Nanobody substitutions against a hydrogenase maturation factor

The target is a hydrogenase maturation factor: MCLAVPAKIISVEDGVAEVDLNGTTYKASLMLTPEAKTGDYILLHTGYAIQVIDEKDALETLEIFKQMEML

The starting nanobody, numbered sequentially along its chain: EVQLVESGGGLVQAGGSLRLSCAASGFTVSTYNMGWYRQAPGKQRVVVASILSNGQTIYPDSVKGRFTISRDNAKNTVYLQMNSLKPEDTAVYYCAKFIYSDDGYGNHWGQGTQVTVSS

A model of the two together, with the target as the first chain:
């Protein structure tokens, strides 16, 4: 299943972000969200940061995923 | 000011279907994360479906493939279509609006609607 999952940008280098998702680090391309920076929350989908999202929305969505036991 | 009014519950035989409705007022359902929870006697209230503001839907394995959450933004209403019902689906079903705060998450709840599935 290809869900879009919130993650926090830890670092950015050469258009690629390292993002934290529930304690695990992934790489995400910023090709679709070049404005994204360290500390931002993004939606991670198929190796891309597809949208910069508000922190409150990100944390709320992550809580729903946790209640569903999907993280 | 926020109100959630569930309806559509009832008695149904195993294998049957029900569609629950949640009429919302005081806010726009499409801009918030919404969900359906259920609570069986003596058990904790647990989530069975969520529809995120971006339209993504999420289900626990126990109901995946049988339950479908949807919304009608023109009616400001959220639905739960429940198919292939089993006696273990018997519970009070609640519509929820998710709220995240400094103290953690919280929900606005409706009054609930009883679903009883007979074997």

Nothing here comes from measurement; every structure and every effect on binding is predicted.

Does changing the binder's asparagine 33 to valine and phenylalanine 98 to tyrosine help or hurt binding?

Result: It is predicted to hurt. In the starting design, Asn33 in CDR1 hydrogen-bonds to target Glu60 and rests against Ile64, while Phe98 in CDR3 lies against both. Valine cannot make that hydrogen bond, but this design has no reliable modelled pose, so the cause is uncertain. The starting design remains the template, the best so far and the basis for the next substitutions.

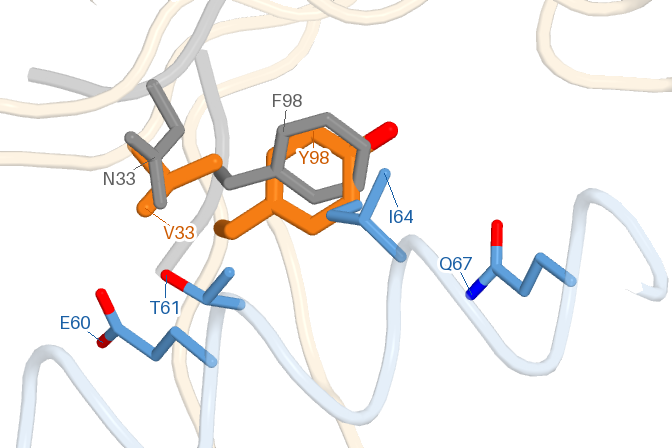
Asparagine 33 to valine and phenylalanine 98 to tyrosine, with old side chains gray, new ones orange, and target Glu60, Thr61, Ile64 and Gln67 blue. Only one of the repeated predictions is pictured each time, with dashes for its possible hydrogen bonds; the text goes by what most predictions agree on, which may be fewer bonds.

Does changing phenylalanine 98 to tyrosine and isoleucine 99 to leucine reduce the binder's affinity?

Result: No, predicted affinity increases. Tyr98 keeps an aromatic ring against target Glu60 and Ile64, and the binder's Leu99 only grazes Glu60, as isoleucine does. Binder Tyr105 even stops leaning on target Gln67, so the contacts do not explain the gain. Both substitutions enter the template.

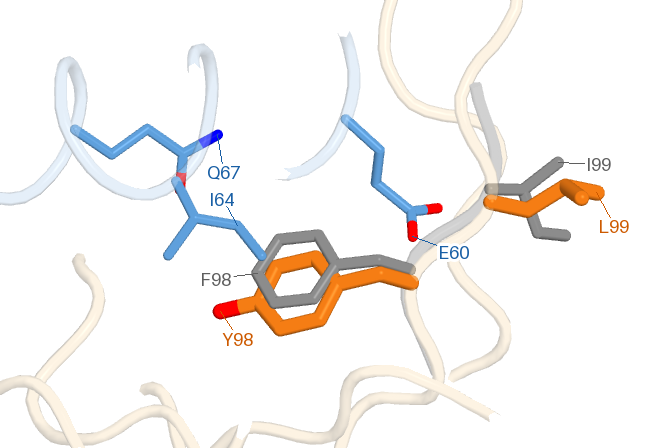
Phenylalanine 98 to tyrosine and isoleucine 99 to leucine, with target Glu60, Ile64 and Gln67.

Does the binder gain or lose affinity on changing asparagine 33 to histidine and tyrosine 100 to tryptophan?

Result: It loses a great deal of predicted affinity. In the template, Asn33 and the backbone of Tyr100 both hydrogen-bond to target Glu60, and Tyr100 also lies against target Leu59. The two bulkier replacements may crowd this patch, though there is no trustworthy pose to confirm it.

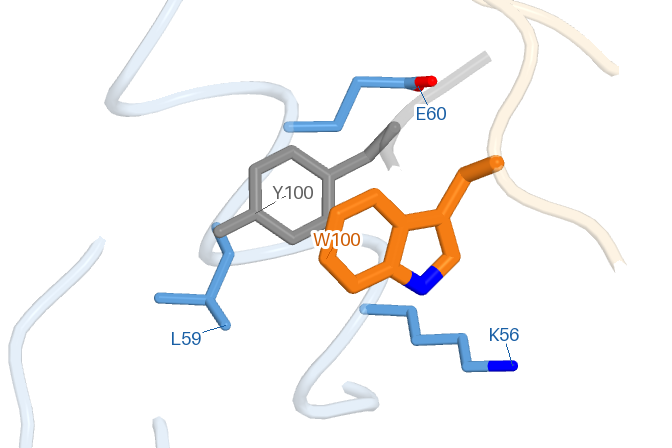
Tyrosine 100 to tryptophan, overlaid on the template's pose, with target Lys56, Leu59 and Glu60.

Is a design changing leucine 99 to tyrosine worse at binding than the template?

Result: No, it is predicted to be better. This CDR3 position goes from brushing target Glu60 to hydrogen-bonding with it through the binder's backbone, and binder Tyr105 settles back against target Gln67. Since the bond comes from the main chain, tyrosine may act by adjusting the loop's shape. Tyr99 joins the template.

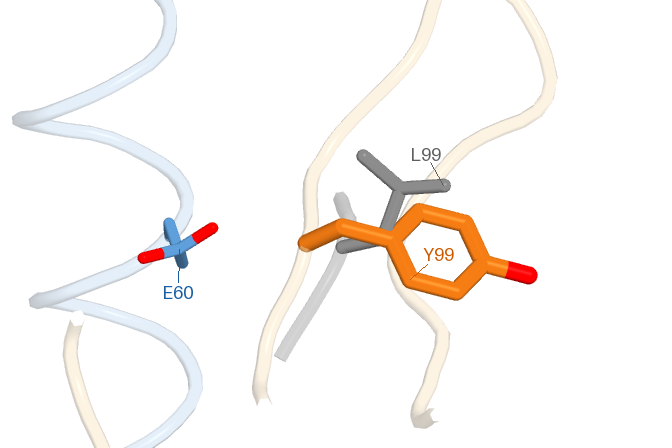
Leucine 99 to tyrosine, beside target Glu60.

Is binding preserved, improved or reduced after changing the binder's tyrosine 99 to isoleucine and aspartate 102 to tyrosine?

Result: Predicted binding is reduced. The backbone bond from position 99 to target Glu60 disappears, as does the packing of binder Tyr105 against target Gln67. The template's Asp102 also forms a salt bridge with target Lys56, whereas the uncharged tyrosine finds no lasting partner. Either substitution could be responsible, and neither is kept.

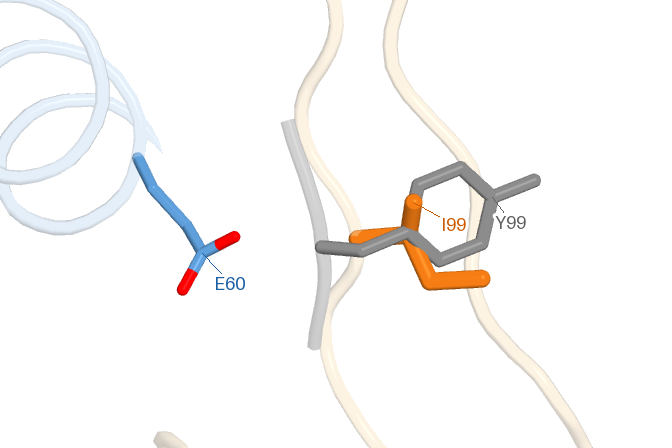
Tyrosine 99 to isoleucine, beside target Glu60.

Does changing isoleucine 58 to leucine in the binder's CDR2 help or hurt?

Result: It helps predicted binding. Isoleucine sits against a hydrophobic cluster of target Phe65, Met68 and Met70. Leucine keeps these contacts and adds target Leu3, while binder Leu52 comes to rest on target Ile64. The two side chains are the same size, so leucine's branching farther from the backbone probably fits this surface better. Leu58 goes into the template.

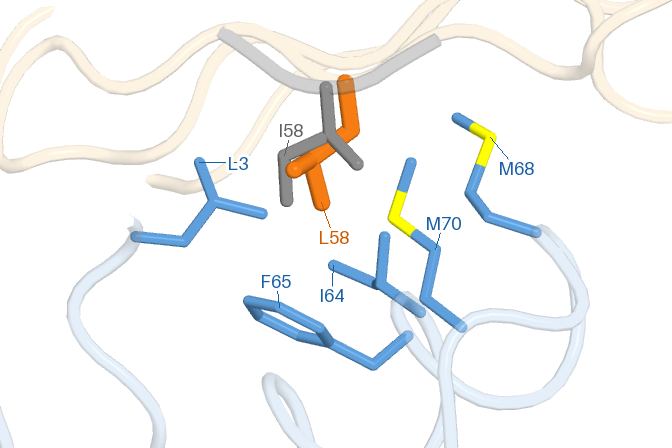
Isoleucine 58 to leucine, among target Leu3, Ile64, Phe65, Met68 and Met70.

Does changing serine 50 to glycine lower the binder's affinity?

Result: Yes, predicted affinity falls sharply. Ser50 in CDR2 only skims target Ile64 and Met68, and glycine retains just the light touch on Met68. Elsewhere, binder Leu52 leaves target Ile64, and binder Asp102 loses its salt bridge to target Lys56. Glycine's flexibility may loosen the structure that positions these residues. The template keeps Ser50.

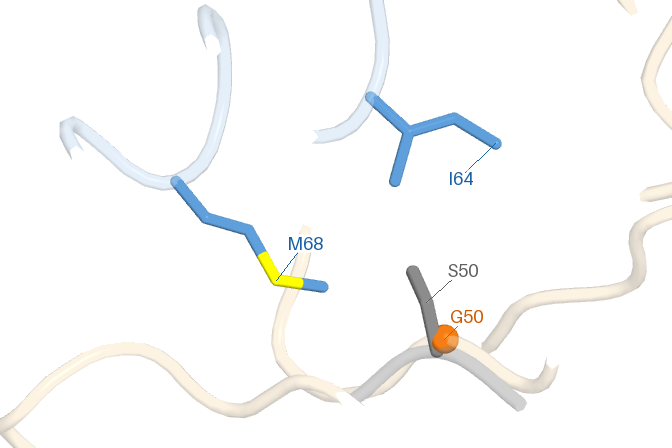
Serine 50 to glycine, near target Ile64 and Met68.

Is affinity gained or lost when the binder changes threonine 57 to leucine and tyrosine 105 to alanine?

Result: A gain is predicted. Leu57 in CDR2 lightly touches target Leu3, where threonine has no stable contact. Ala105 in CDR3 still meets target Glu63 but gives up tyrosine's hydrogen bond to Gln67. Binder Leu52 and Gln56 lose their packing against target Ile64 and Leu3, respectively, and the backbone bond from Tyr99 to target Glu60 goes too. These losses leave the gain unexplained, and neither substitution can be credited alone. Both pass into the template.

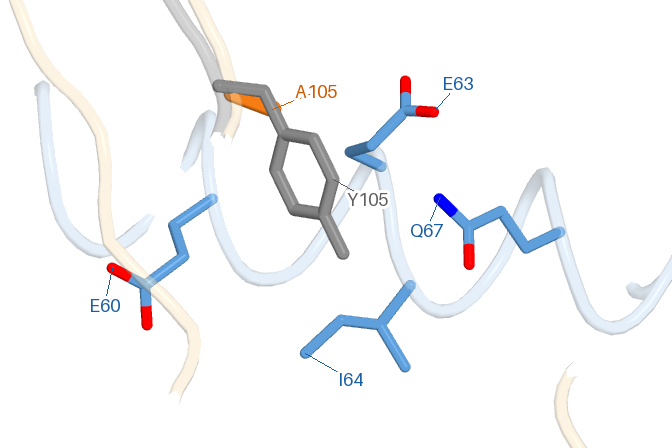
Tyrosine 105 to alanine, with target Glu60, Glu63, Ile64 and Gln67.

Does a design changing leucine 58 to isoleucine and tyrosine 98 to phenylalanine bind worse than the template?

Result: Yes, it is predicted to be far worse. Ile58 no longer reaches target Leu3, in keeping with the earlier comparison at this position. The binder's Phe98 covers target Glu60 and Ile64 just as tyrosine does, so any cost of removing the hydroxyl is not visible in the contacts. The template stands.

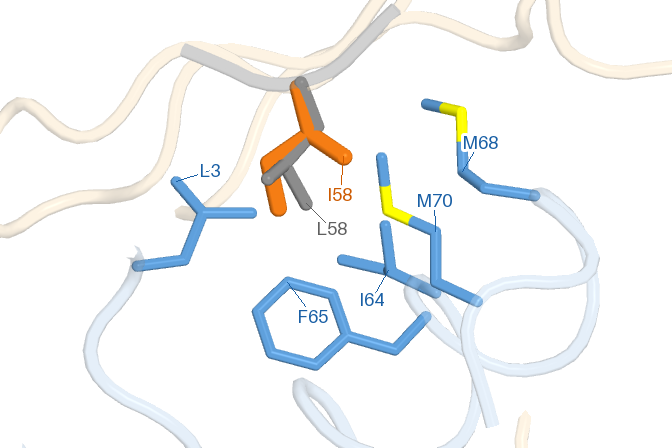
Leucine 58 to isoleucine, among target Leu3, Ile64, Phe65, Met68 and Met70.

Does changing the binder's tyrosine 59 to tryptophan and alanine 105 to histidine preserve, improve or reduce binding?

Result: It greatly reduces predicted binding. Either ring at position 59 in CDR2 only grazes target Met68 and Met70, and His105 meets target Glu63 as alanine does. Binder Tyr99 even regains its backbone bond to target Glu60. Both replacements add bulk, but the contacts offer no clear reason for the drop.

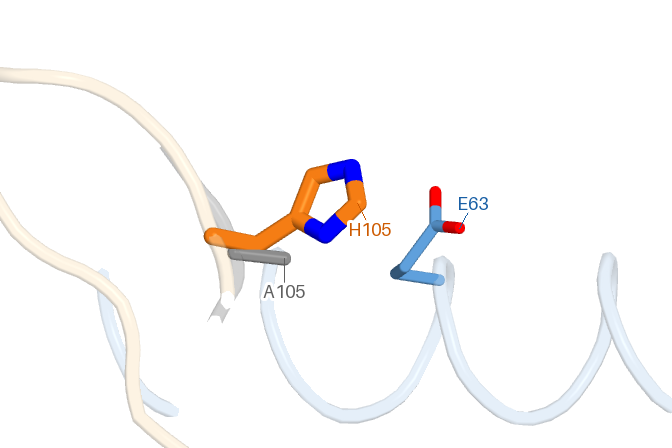
Alanine 105 to histidine, beside target Glu63.

Does it help or hurt to change the binder's leucine 57 to phenylalanine and tyrosine 99 to threonine?

Result: It is expected to hurt binding. The two positions keep their faint contacts, with target Leu3 and Glu60 respectively. Farther along CDR3, however, Asp102 loses its salt bridge to target Lys56, and Ala105 parts from target Glu63. That suggests an indirect effect on the loop, which cannot be assigned to one substitution.

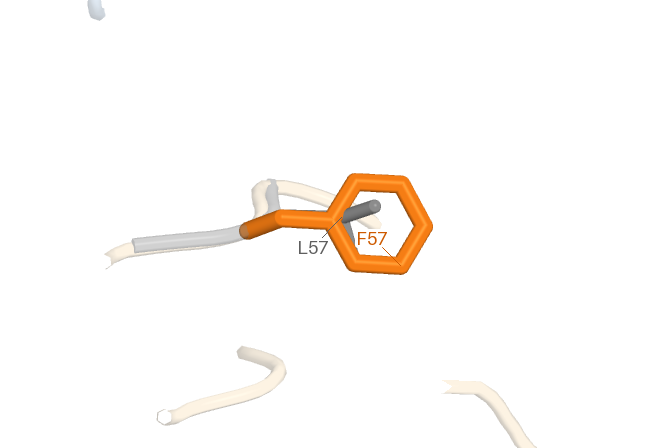
Leucine 57 to phenylalanine, with no target residue close enough to draw.

Does changing leucine 58 to valine weaken the binder's affinity?

Result: Yes, computed affinity decreases. Valine still touches target Phe65, Met68 and Met70, but misses Leu3. Binder Leu52 picks up a contact with target Phe65, apparently without making up the difference. One carbon smaller than leucine, valine seems to have suitable chemistry but too little reach.

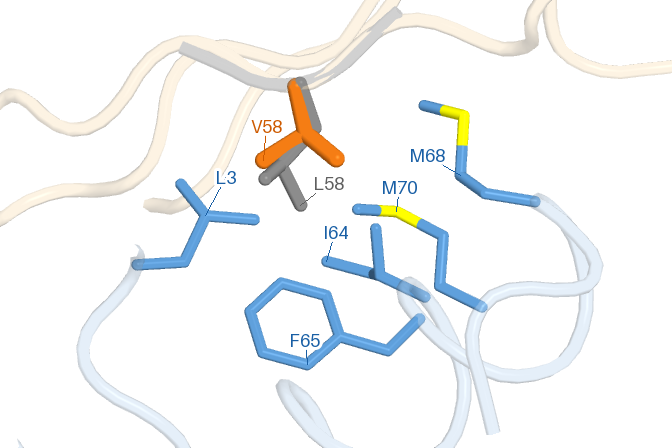
Leucine 58 to valine, among target Leu3, Ile64, Phe65, Met68 and Met70.

Relative to the template, does a design changing asparagine 33 to serine and tyrosine 59 to isoleucine gain or lose affinity?

Result: A large loss is predicted. The template's Asn33 hydrogen-bonds to target Glu60 and Thr61 and rests on Ile64, whereas the shorter serine keeps only the Glu60 bond. Binder Tyr100 also loses its backbone bond to Glu60, although binder Leu52 and Gln56 regain target Ile64 and Leu3. Position 59 stays at the fringe of target Met68 and Met70. The thinner hydrogen-bond network is a plausible cause, but Ile59 may contribute.

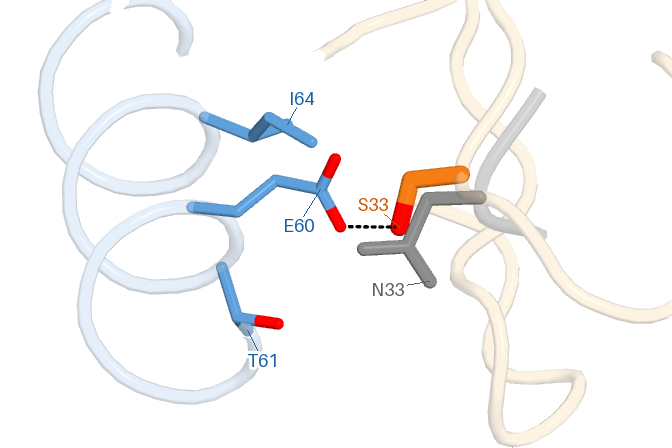
Asparagine 33 to serine, with target Glu60, Thr61 and Ile64.

Is a design changing leucine 58 to tryptophan a poorer binder than the template?

Result: Yes, much poorer in the prediction. Leucine fits against target Leu3, Phe65, Met68 and Met70, while the tryptophan design cannot be placed reliably on the target. Its double ring may be too large for the cluster, though there are no dependable new contacts to check.

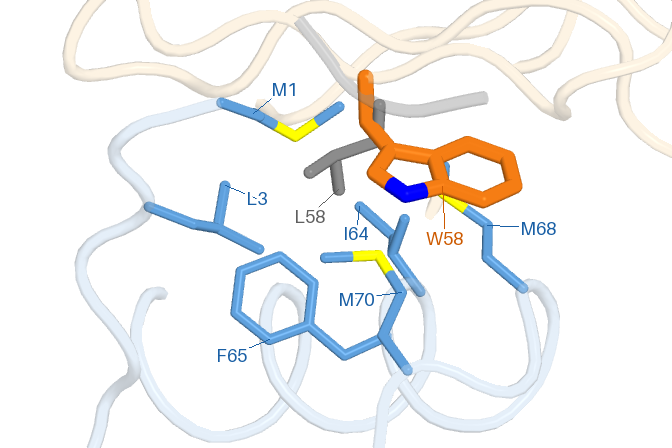
Leucine 58 to tryptophan, with target Met1, Leu3, Ile64, Phe65, Met68 and Met70.

Is binding preserved, improved or reduced on changing the binder's glutamine 56 to arginine and tyrosine 100 to isoleucine?

Result: Modelled binding is strongly reduced. Arg56 in CDR2 keeps glutamine's hydrogen bond to the backbone of target Ala4, and Ile100 keeps tyrosine's contacts with target Lys56, Leu59 and Glu60. The differences lie elsewhere: binder Asn33, Leu58 and Asp102 lose their links to target Thr61, Leu3 and Lys56, respectively, while framework Tyr37 gains packing against target Gln67. The pair may shift how the whole binder sits.

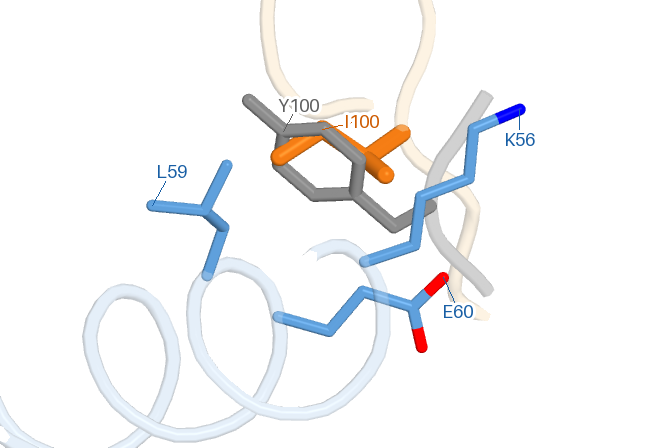
Tyrosine 100 to isoleucine, with target Lys56, Leu59 and Glu60.

Is binding helped or hurt by changing the binder's serine 50 to isoleucine and tyrosine 100 to asparagine?

Result: Predicted binding is badly hurt. Ile50 presses against target Ile64, and binder Leu52 gains target Thr61, Ile64 and Phe65. Asn100 still touches target Lys56 and hydrogen-bonds to Asp57 and Glu60, but lacks the ring's packing against Leu59 and Glu60. Binder Asn33, Val47 and Ala105 also lose contacts with target Thr61, Gln67 and Glu63, respectively. The new contacts seem a poor trade for the old.

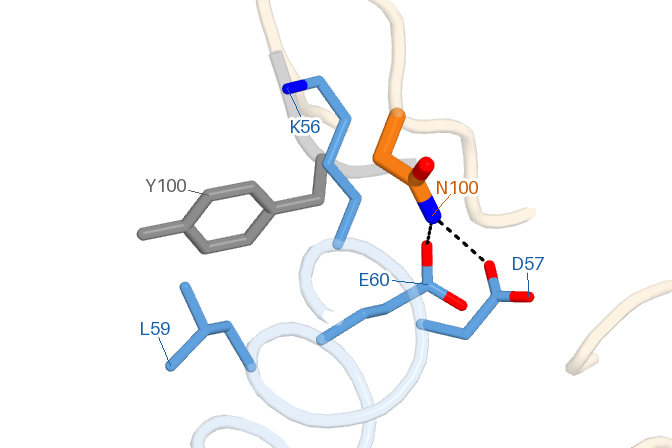
Tyrosine 100 to asparagine, with target Lys56, Asp57, Leu59 and Glu60.

Does changing leucine 58 to alanine reduce the binder's affinity?

Result: Yes, predicted affinity drops steeply. Alanine's methyl group touches target Met68 and Met70 but reaches neither Leu3 nor Phe65. Binder Asn33 also loses its bond to target Thr61, while binder Leu52 and Tyr99 gain contacts with target Phe65 and Glu60. The loss is larger than with valine, consistent with a smaller side chain leaving more of the cluster uncovered.

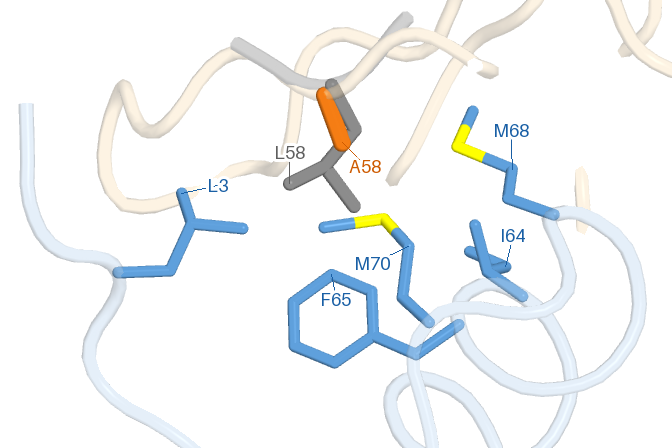
Leucine 58 to alanine, among target Leu3, Ile64, Phe65, Met68 and Met70.

The best design overall carries Leu57, Leu58, Tyr98, Tyr99 and Ala105. It is predicted to bind far better than the starting nanobody, and its interface is modelled with confidence.

Its sequence is: EVQLVESGGGLVQAGGSLRLSCAASGFTVSTYNMGWYRQAPGKQRVVVASILSNGQLLYPDSVKGRFTISRDNAKNTVYLQMNSLKPEDTAVYYCAKYYYSDDGAGNHWGQGTQVTVSS

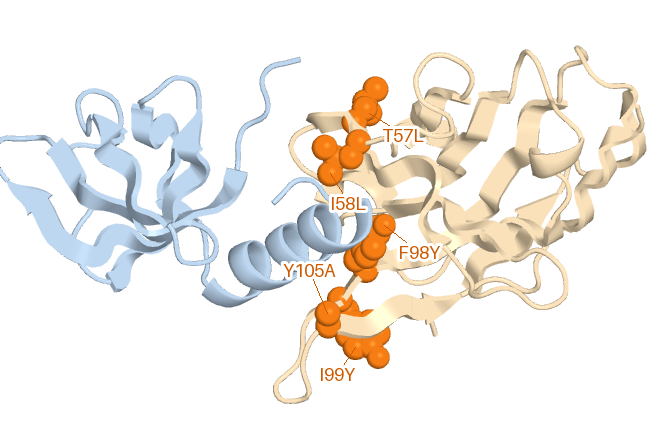
The whole final complex, with the target pale blue, the binder pale orange and side chains that differ from the start as orange spheres.

Against this target, the predictions favor a binder that covers the helical face from Lys56 to Met68 and reaches the loop residues Leu3, Ala4 and Met70. The clearest preference is at binder position 58, where leucine spans target Leu3, Phe65, Met68 and Met70. Isoleucine and valine do less well there, and alanine and tryptophan far less well.

Around target Glu60 and Ile64, the favored binder combines a hydrogen-bonding Asn33 with aromatic Tyr98 and Tyr100, while an acidic Asp102 pairs with target Lys56. These positions change only in paired substitutions, so their individual weights are less certain, as are those of Leu57 and the small Ala105. Binder Gln56 holds the backbone of target Ala4, and framework residues Tyr37, Val47 and Pro60 cover target Gln67 and Met68.

The predictions also favor binder Tyr99 over leucine and Ser50 over glycine, although both residues hardly touch the target in the final design. They argue against shrinking or greatly enlarging Leu58, disturbing Asn33 or Tyr100, and adding new contacts at the expense of those already holding the helix.